# Swapping side chains on a nanobody against a Sistotremastrum jacalin-type lectin

The target was a jacalin-type lectin domain-containing protein from Sistotremastrum, possibly a single domain of it. The site covered several strands and neighbouring loops, with a mix of hydrophobic, polar and charged side chains. All structures and outcomes here were computed rather than measured, so real binding may differ.

Target sequence: MSELSGIFEYQPLPPNHSIYARFNIGSLSFEYTGSISSHSGNNIPLSSQYATVYFNNFGELIGQSTFQGTIGTIDRLTVEIKLSSGVLIRALLSSTYFPAAEIGGVGSWRLIQSSGTSIHSQAPED

Starting nanobody: QVQLQESGGGLVQPGGSLRLSCAASGTTSVLLGLGWYRQAPGKERELVASILLDGTTNYAESVEGRFTISRDNVKNTLYLQMNSLKPEDTAMYYCRDLIRQSWGQGTQVTVSS

Here is the predicted structure of the unmutated complex.
């Protein structure tokens, strides 16, 4: 079981209706963007700078997969998103989130190689 | 795997103070969030306090103003300062890595009247 650290965003309101997560290793980033097609509960957007993805091999961070998850689980302080591939995304919230949201949908991974960024670089013009 | 070891529990009179410690060891992974939980006899385990890497804290209402959670990121150690202890605070106290959802073995706090 491997893990990477990153960020998570929940934007359930128009026009987005989405989740987003990004996880980094060196100069590489693995982004998951999911379109929410089923939703119940809280629709207040949030973000977390403290997310982790759990996976068995990097092939699981490629292509399309469905997701199901809960925003505001485990003492109202946690996000849990389970992908059909078996990948698990967790994030920690800075304050309690209640009532919880239950979400599901379809998303895909995108692999991004950042230029060897220094304090002088500017994405994406670089 | 992260390993968590609690210490600092004991017997104390009502109104007293204790300081719990939790040493984290294992992989080199950053500990994004840590928490103290407690379980009193006949009750389910409950969150007492949590702290994120940036210092953001949350407290159960029953302990707010009396307990202070803190962390030392250099020593990988979590603390719980417990002041104005009450018999109702009697429980086994557990340290938890919130993102990995792993537990320590617990330390007993007993507040006897």
């Amino acid at each position: 079981m491997s893990e990477l650290s990153g960020i998570f965003e929940y934007q359930p309101l128009p026009p987005n209706h989405s989740i987003y997560a990004r996880f980094n290793i060196g100069s590489l980033s693995f982004e998951y963007t999911g379109s929410i097609s089923s939703h119940s509960g809280n629709n207040i957007p949030l973000s977390s700078q403290y997310a982790t993805v759990y996976f068995n091999n990097f092939g699981e961070l490629i292509g399309q997969s469905t997701f199901q998850g809960t925003i505001g689980t485990i003492d109202r302080l946690t996000v849990e998103i389970k992908l059909s591939s078996g990948v698990l995304i967790r994030a920690l919230l800075s304050s309690t989130y209640f009532p919880a949201a239950e979400i599901g949908g379809v998303g895909s991974w995108r692999l991004i190689q950042s230029s060897g960024t220094s304090i002088h670089s500017q994405a994406p013009e670089d | 795997q992260v390993q968590l070891q609690e210490s600092g529990g004991g017997l104390v009179q009502p109104g007293g103070s204790l300081r719990l410690s939790c040493a984290a060891s294992g992989t080199t992974s950053v500990l994004l969030g840590l928490g103290w939980y407690r379980q009193a006899p006949g009750k389910e385990r409950e969150l007492v306090a949590s702290i994120l890497l940036d210092g953001t804290t949350n407290y159960a209402e029953s302990v707010e103003g009396r307990f202070t959670i803190s962390r030392d990121n250099v020593k990988n150690t979590l603390y719980l300062q417990m002041n104005s202890l009450k018999p109702e605070d009697t429980a086994m106290y557990y340290c938890r890595d919130l993102i990995r959802q792993s537990w320590g073995q617990g330390t007993q706090v007993t507040v006897s009247s």

Numbering runs sequentially along each chain, without an antibody scheme. A script chose the swaps, and each variant was compared with the parent sequence, meaning the best design up to that point.

## p.Leu98Thr

Leu98, in the binder's CDR3, rested against target Leu92. Swapping it for threonine was expected to reduce affinity sharply, and the parent sequence was kept. The variant could not be placed reliably on the target. Threonine is shorter and more polar, so it probably could not maintain the leucine-to-leucine contact.

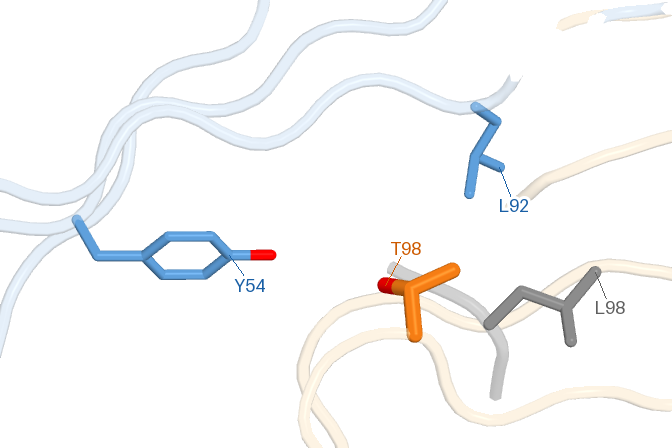
The p.Leu98Thr swap beside target Tyr54 and Leu92, with the old side chain gray, the new one orange and target residues blue. In every panel, a dashed line is a polar contact in that particular model; some don't hold up in repeat predictions, and the text doesn't count them.

## p.Ser29His + p.Asp54Asn

Ser29 in CDR1 had no steady partner, while Asp54 in CDR2 touched target Tyr50 and shared a backbone hydrogen bond with it. This variant outperformed the parent sequence by a wide margin in silico, and both swaps were carried forward.

His29 now reached target Glu3, and Asn54 kept the aspartate's contacts. The added contact may have helped, as may removing a negative charge beside an aromatic ring, but neither swap was tested alone.

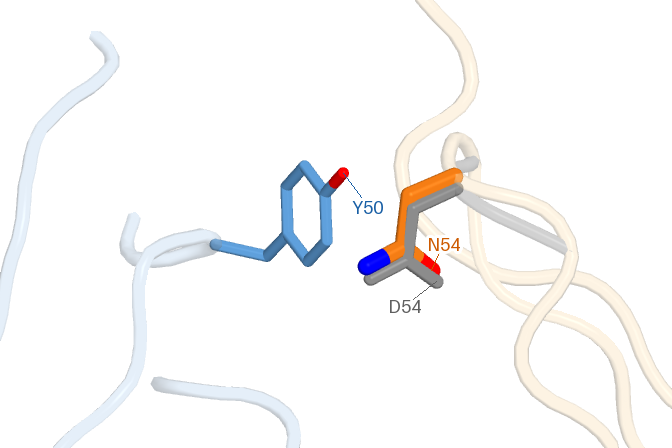
The p.Asp54Asn swap beside target Tyr50.

## p.Leu53Asp + p.Thr56Ile

In CDR2, Leu53 lay against target Tyr50 and Thr56 against target Ser94. The pair of swaps was predicted to be very harmful and was dropped.

Both new residues kept those partners. Binder Asn54 gained a hydrogen bond to target Tyr50, while binder Asn58 lost touch with target Leu77. Partly burying an aspartate could have been costly, as could putting isoleucine against a polar serine.

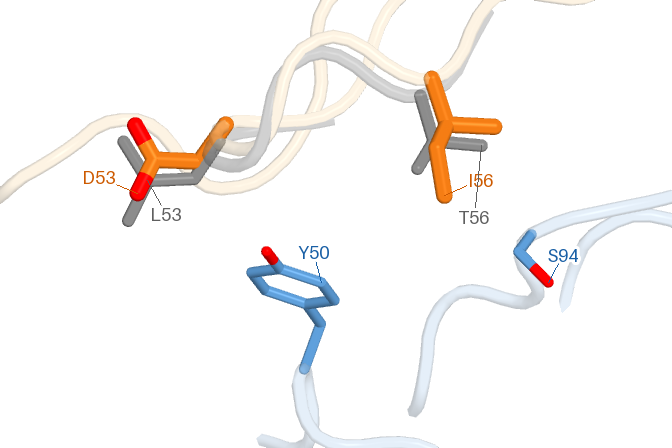
The p.Leu53Asp + p.Thr56Ile swaps with target Tyr50 and Ser94.

## p.Gly33Lys + p.Ile99Pro

Gly33 in CDR1 only grazed target Leu92. Ile99 in CDR3 nestled among target Thr52, Arg90, Ala91 and Leu92, with backbone hydrogen bonds to target Tyr54 and Arg90. The variant underperformed badly in silico and was discarded.

No dependable binding geometry emerged. Proline lacks a backbone NH to donate, and lysine needs far more room than glycine, so either could have disrupted the fit.

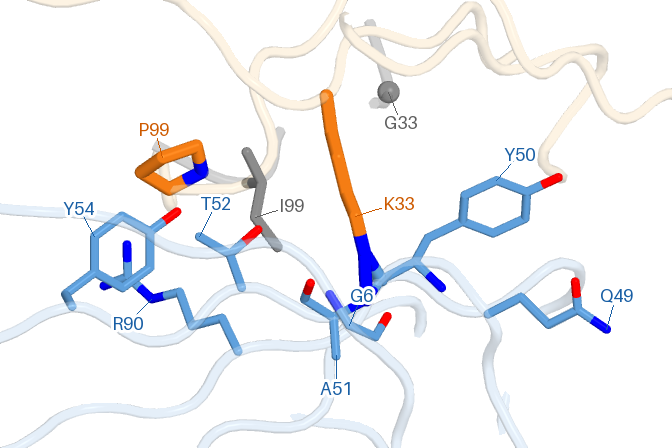
The p.Gly33Lys + p.Ile99Pro swaps with target residues including Tyr50, Thr52, Tyr54 and Arg90.

## p.Leu32Tyr

Leu32 in CDR1 touched target Tyr50. Tyrosine here was expected to enhance affinity, and it joined the parent sequence.

Tyr32 retained that contact, extended to target Ser5 and Ala51, and hydrogen-bonded to the serine. A broad ring with a polar tip seemed well suited to this partly aromatic, partly polar surface.

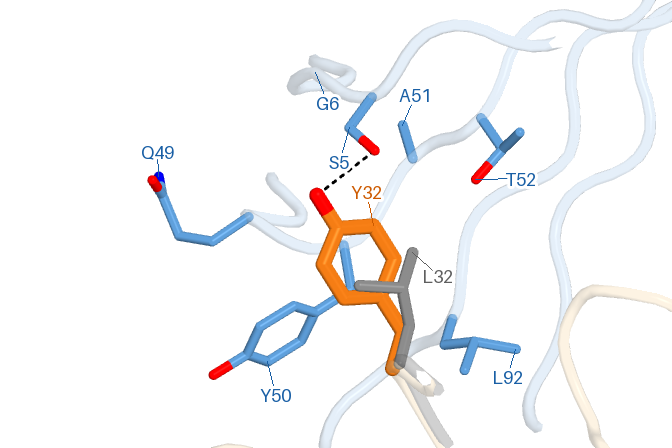
The p.Leu32Tyr swap with target Ser5, Tyr50, Ala51 and their neighbours.

## p.Tyr32Phe + p.Ile99Leu

Binder Tyr32 contacted target Ser5, Tyr50 and Ala51, while binder Ile99 bridged target Thr52 and Tyr54 and the Arg90 to Leu92 stretch. Together, these swaps were expected to hurt, so neither was kept.

Phe32 lost the hydrogen bond to target Ser5 and the contact with Ala51. Leu99 held on to target Arg90, Ala91 and Leu92 but let go of Thr52 and Tyr54. Both the missing hydroxyl and the altered branching may have mattered.

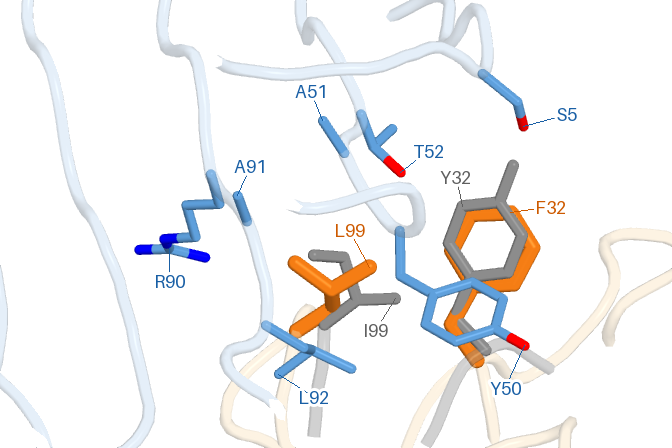
The p.Tyr32Phe + p.Ile99Leu swaps with target Ser5, Tyr50 to Thr52, and Arg90 to Leu92.

## p.Leu53Met + p.Arg100Val

Binder Leu53 leaned on target Tyr50, and Arg100 in CDR3 formed a salt bridge with target Glu3. A large reduction in affinity was predicted, leaving the parent sequence unchanged.

Met53 still met target Tyr50, but Val100 merely brushed target Tyr54 and Arg90. Hydrogen bonds from binder Ile99 to target Tyr54 and from binder Gln101 to target Glu80 also vanished. Losing the salt bridge plausibly loosened CDR3, although the methionine could have contributed.

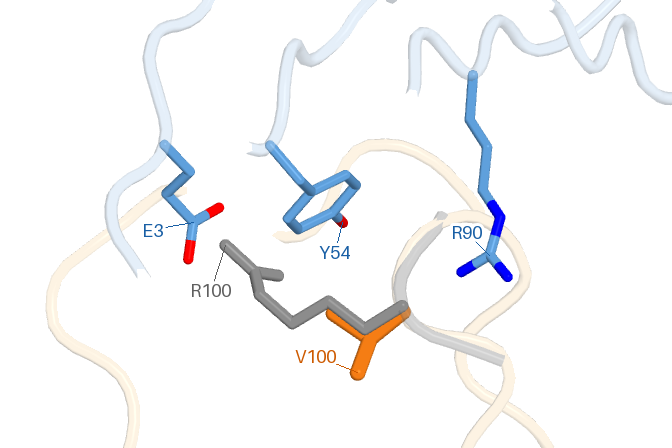
The p.Arg100Val swap with target Glu3, Tyr54 and Arg90.

## p.Tyr32His + p.Leu98Thr

Binder Tyr32 covered target Ser5, Tyr50 and Ala51, and binder Leu98 met target Leu92. In silico, the variant underperformed heavily and was set aside.

Its position on the target was uncertain. The threonine swap had already done similar damage alone, so little could be inferred about histidine.

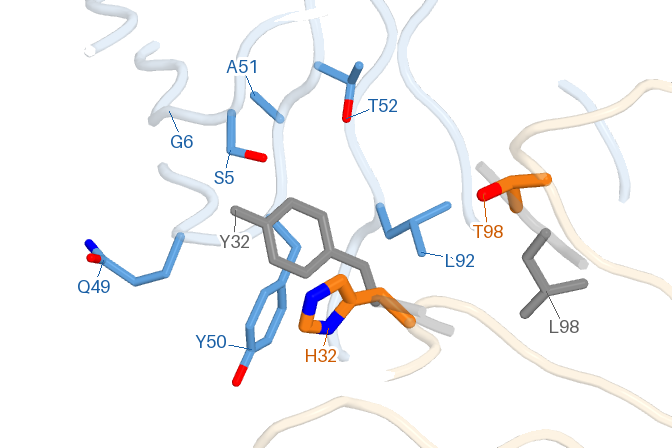
The p.Tyr32His + p.Leu98Thr variant laid onto the earlier design's pose, near target Ser5, Tyr50, Ala51 and Leu92.

## p.Asn54Gln + p.Leu98Phe

Binder Asn54 touched target Tyr50 and made a backbone hydrogen bond to it, while binder Leu98 adjoined target Leu92. These swaps were expected to hurt greatly and were not retained.

The prediction gave no trustworthy complex. Phenylalanine is hydrophobic but may have been too bulky for the leucine's place, or the longer glutamine may have disturbed CDR2.

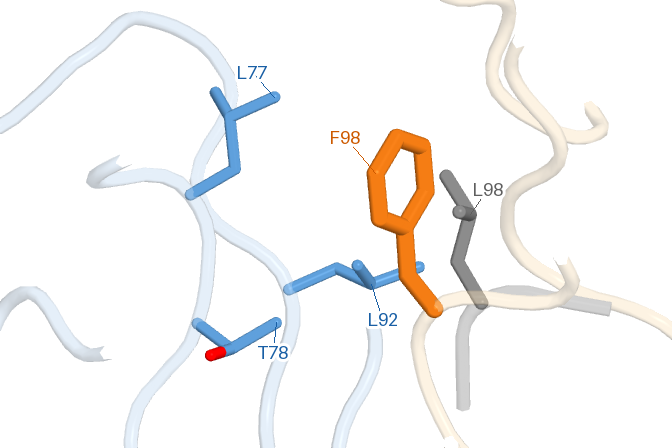
The p.Leu98Phe swap with target Leu77, Thr78 and Leu92.

## p.Ile99Trp

Binder Ile99 fitted among target Thr52, Arg90, Ala91 and Leu92. Tryptophan was predicted to be severely harmful, so isoleucine stayed.

There was no settled pose to inspect. The large indole probably overfilled the space, which could also have pulled the backbone away from its hydrogen-bond partners.

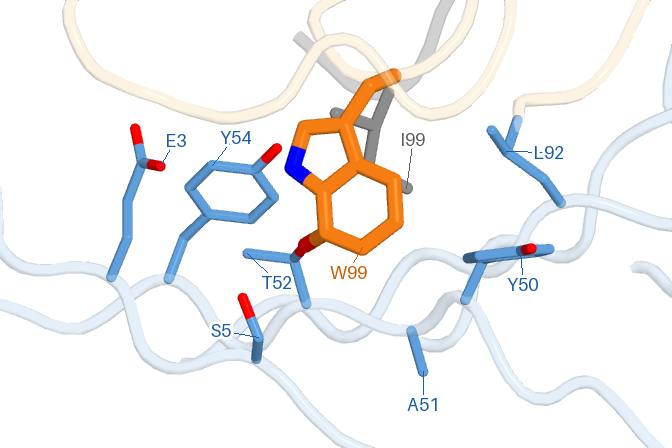
The p.Ile99Trp swap with target residues including Thr52, Tyr54 and Leu92.

## p.Gln101Leu

In the parent sequence, Gln101 of CDR3 touched target Ile74 and Arg90 and hydrogen-bonded to target Glu80. Leucine was predicted to be helpful and was carried forward.

Leu101 gave up the hydrogen bond but kept the other contacts. It likely made a better match for the isoleucine and the arginine's hydrocarbon stem. A hydrogen bond can be worth little when water can satisfy the same groups.

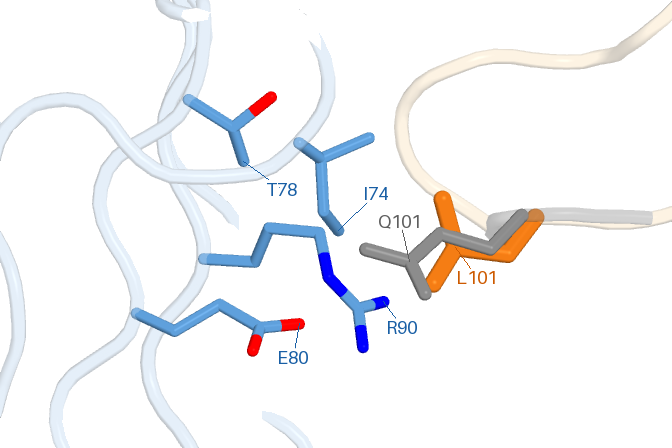
The p.Gln101Leu swap with target Ile74, Thr78, Glu80 and Arg90.

## p.Leu98Ala

Binder Leu98 still sat against target Leu92. With alanine there, predicted affinity fell steeply, and the swap was rejected.

The nanobody had no convincing placement. Alanine removes bulk without adding a polar group, which suggested that lost reach could explain the threonine result too.

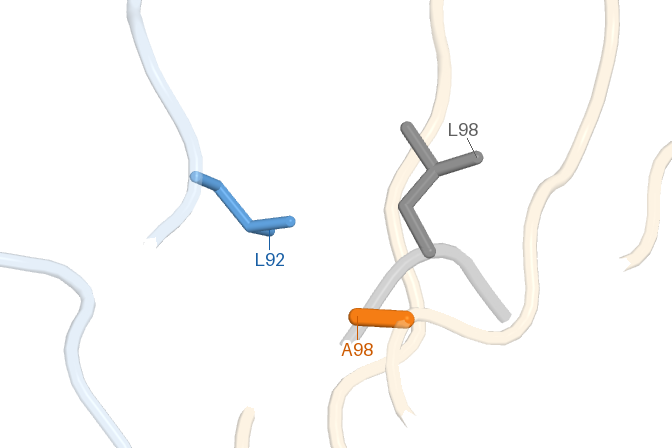
The p.Leu98Ala swap beside target Leu92.

## p.Asn58Tyr

Asn58 in CDR2 contacted target Leu77 and hydrogen-bonded to the backbone of target Ser94. Tyrosine was predicted to be harmless but no real gain, so the parent sequence stood.

Tyr58 lost the hydrogen bond and lay against target Leu77 and Thr96. The ring's extra surface may have roughly repaid the loss.

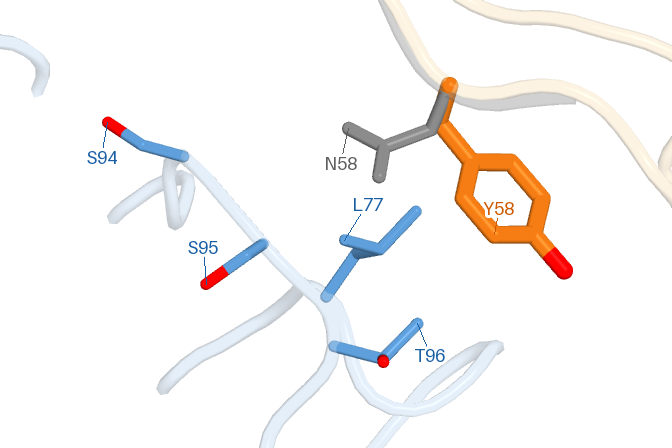
The p.Asn58Tyr swap with target Leu77, Ser94, Ser95 and Thr96.

## p.Asn58Arg

Binder Asn58, with its links to target Leu77 and the Ser94 backbone, was next swapped for arginine. This variant underperformed in silico and was dropped.

Arg58 touched target Leu77 and Ser95 without the hydrogen bond. Tyrosine had lost that bond harmlessly, so the likelier problem was that a flexible, charged chain compensated poorly beside a leucine.

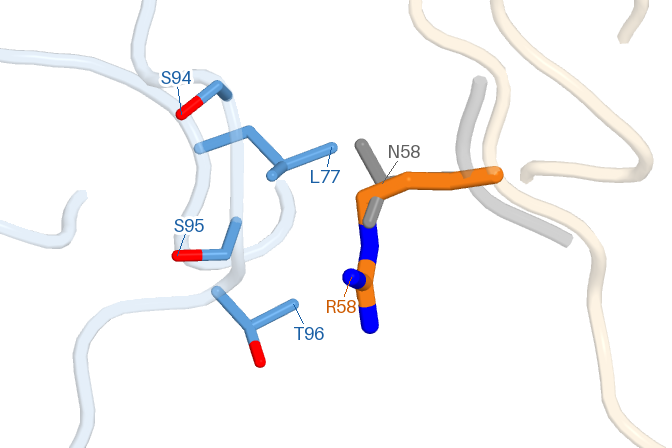
The p.Asn58Arg swap with target Leu77, Ser94, Ser95 and Thr96.

## p.Leu101Gly

Binder Leu101 rested on target Ile74 and Arg90. Glycine was expected to reduce affinity, and leucine was retained.

Only a faint contact with target Arg90 survived. That fitted the idea that nonpolar surface mattered here, though glycine may also have made the loop floppier.

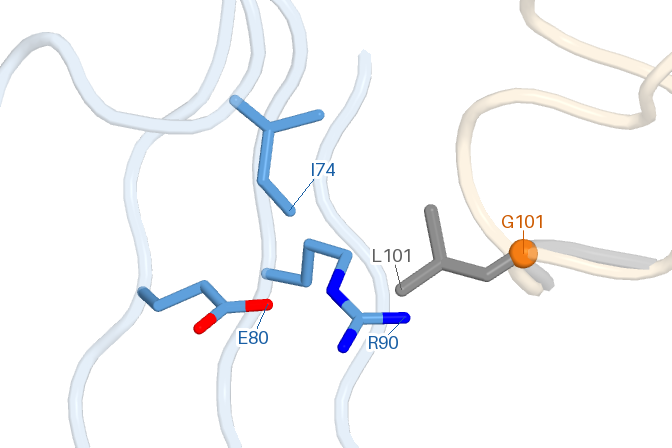
The p.Leu101Gly swap with target Ile74, Glu80 and Arg90.

## p.Leu52Arg

Leu52 in CDR2 spanned target Tyr50 and Leu92. The swap was expected to hurt a great deal and was not adopted.

Arg52 kept both partners, reached target Ser94 and hydrogen-bonded to the backbone of target Leu93. However, binder Asn58 lost target Leu77, and binder Ile99 lost target Thr52. Forcing a long, charged side chain onto this hydrophobic patch probably cost more than the new contacts returned.

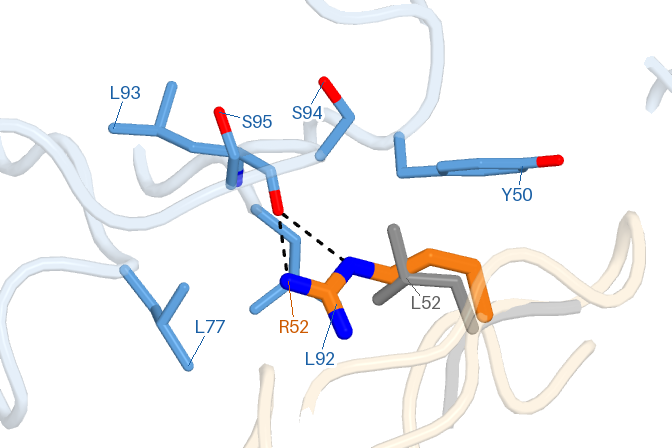
The p.Leu52Arg swap with target Tyr50, Leu77 and Leu92 to Ser95.

## The resulting design and what the target favored

The best design was p.Ser29His + p.Leu32Tyr + p.Asp54Asn + p.Gln101Leu. It far outperformed the starting nanobody in silico, and its interface was predicted with confidence.

Final sequence: QVQLQESGGGLVQPGGSLRLSCAASGTTHVLYGLGWYRQAPGKERELVASILLNGTTNYAESVEGRFTISRDNVKNTLYLQMNSLKPEDTAMYYCRDLIRLSWGQGTQVTVSS

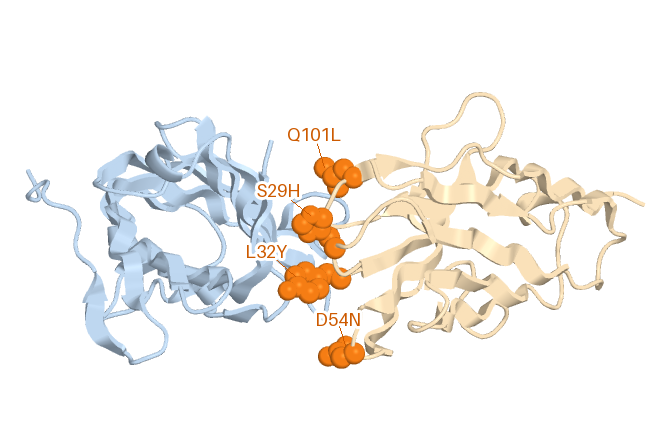
The whole final complex, with the target pale blue, the binder pale orange and side chains that differ from the start as orange spheres.

The predictions favored medium-sized aliphatic side chains around target Leu92, supplied by binder Leu52, Leu98 and Ile99. Beyond that core, they favored binder Tyr32 across target Ser5, Tyr50 and Ala51, and binder Leu101 against target Ile74 and Arg90.

Paired swaps gave less direct support for binder His29 and a positively charged Arg100 near target Glu3, and for uncharged Leu53 and Asn54 beside target Tyr50. Binder position 58 accepted asparagine or tyrosine. Framework Tyr37 and Leu47 contacted target Asp75 but were never varied.

On the binder, the predictions argued against shrinking Leu98 or Leu101, enlarging Ile99 to tryptophan, or placing arginine at 52 or 58. Overall, they favored a closely fitted hydrophobic core, with polar groups placed where the target offered a partner.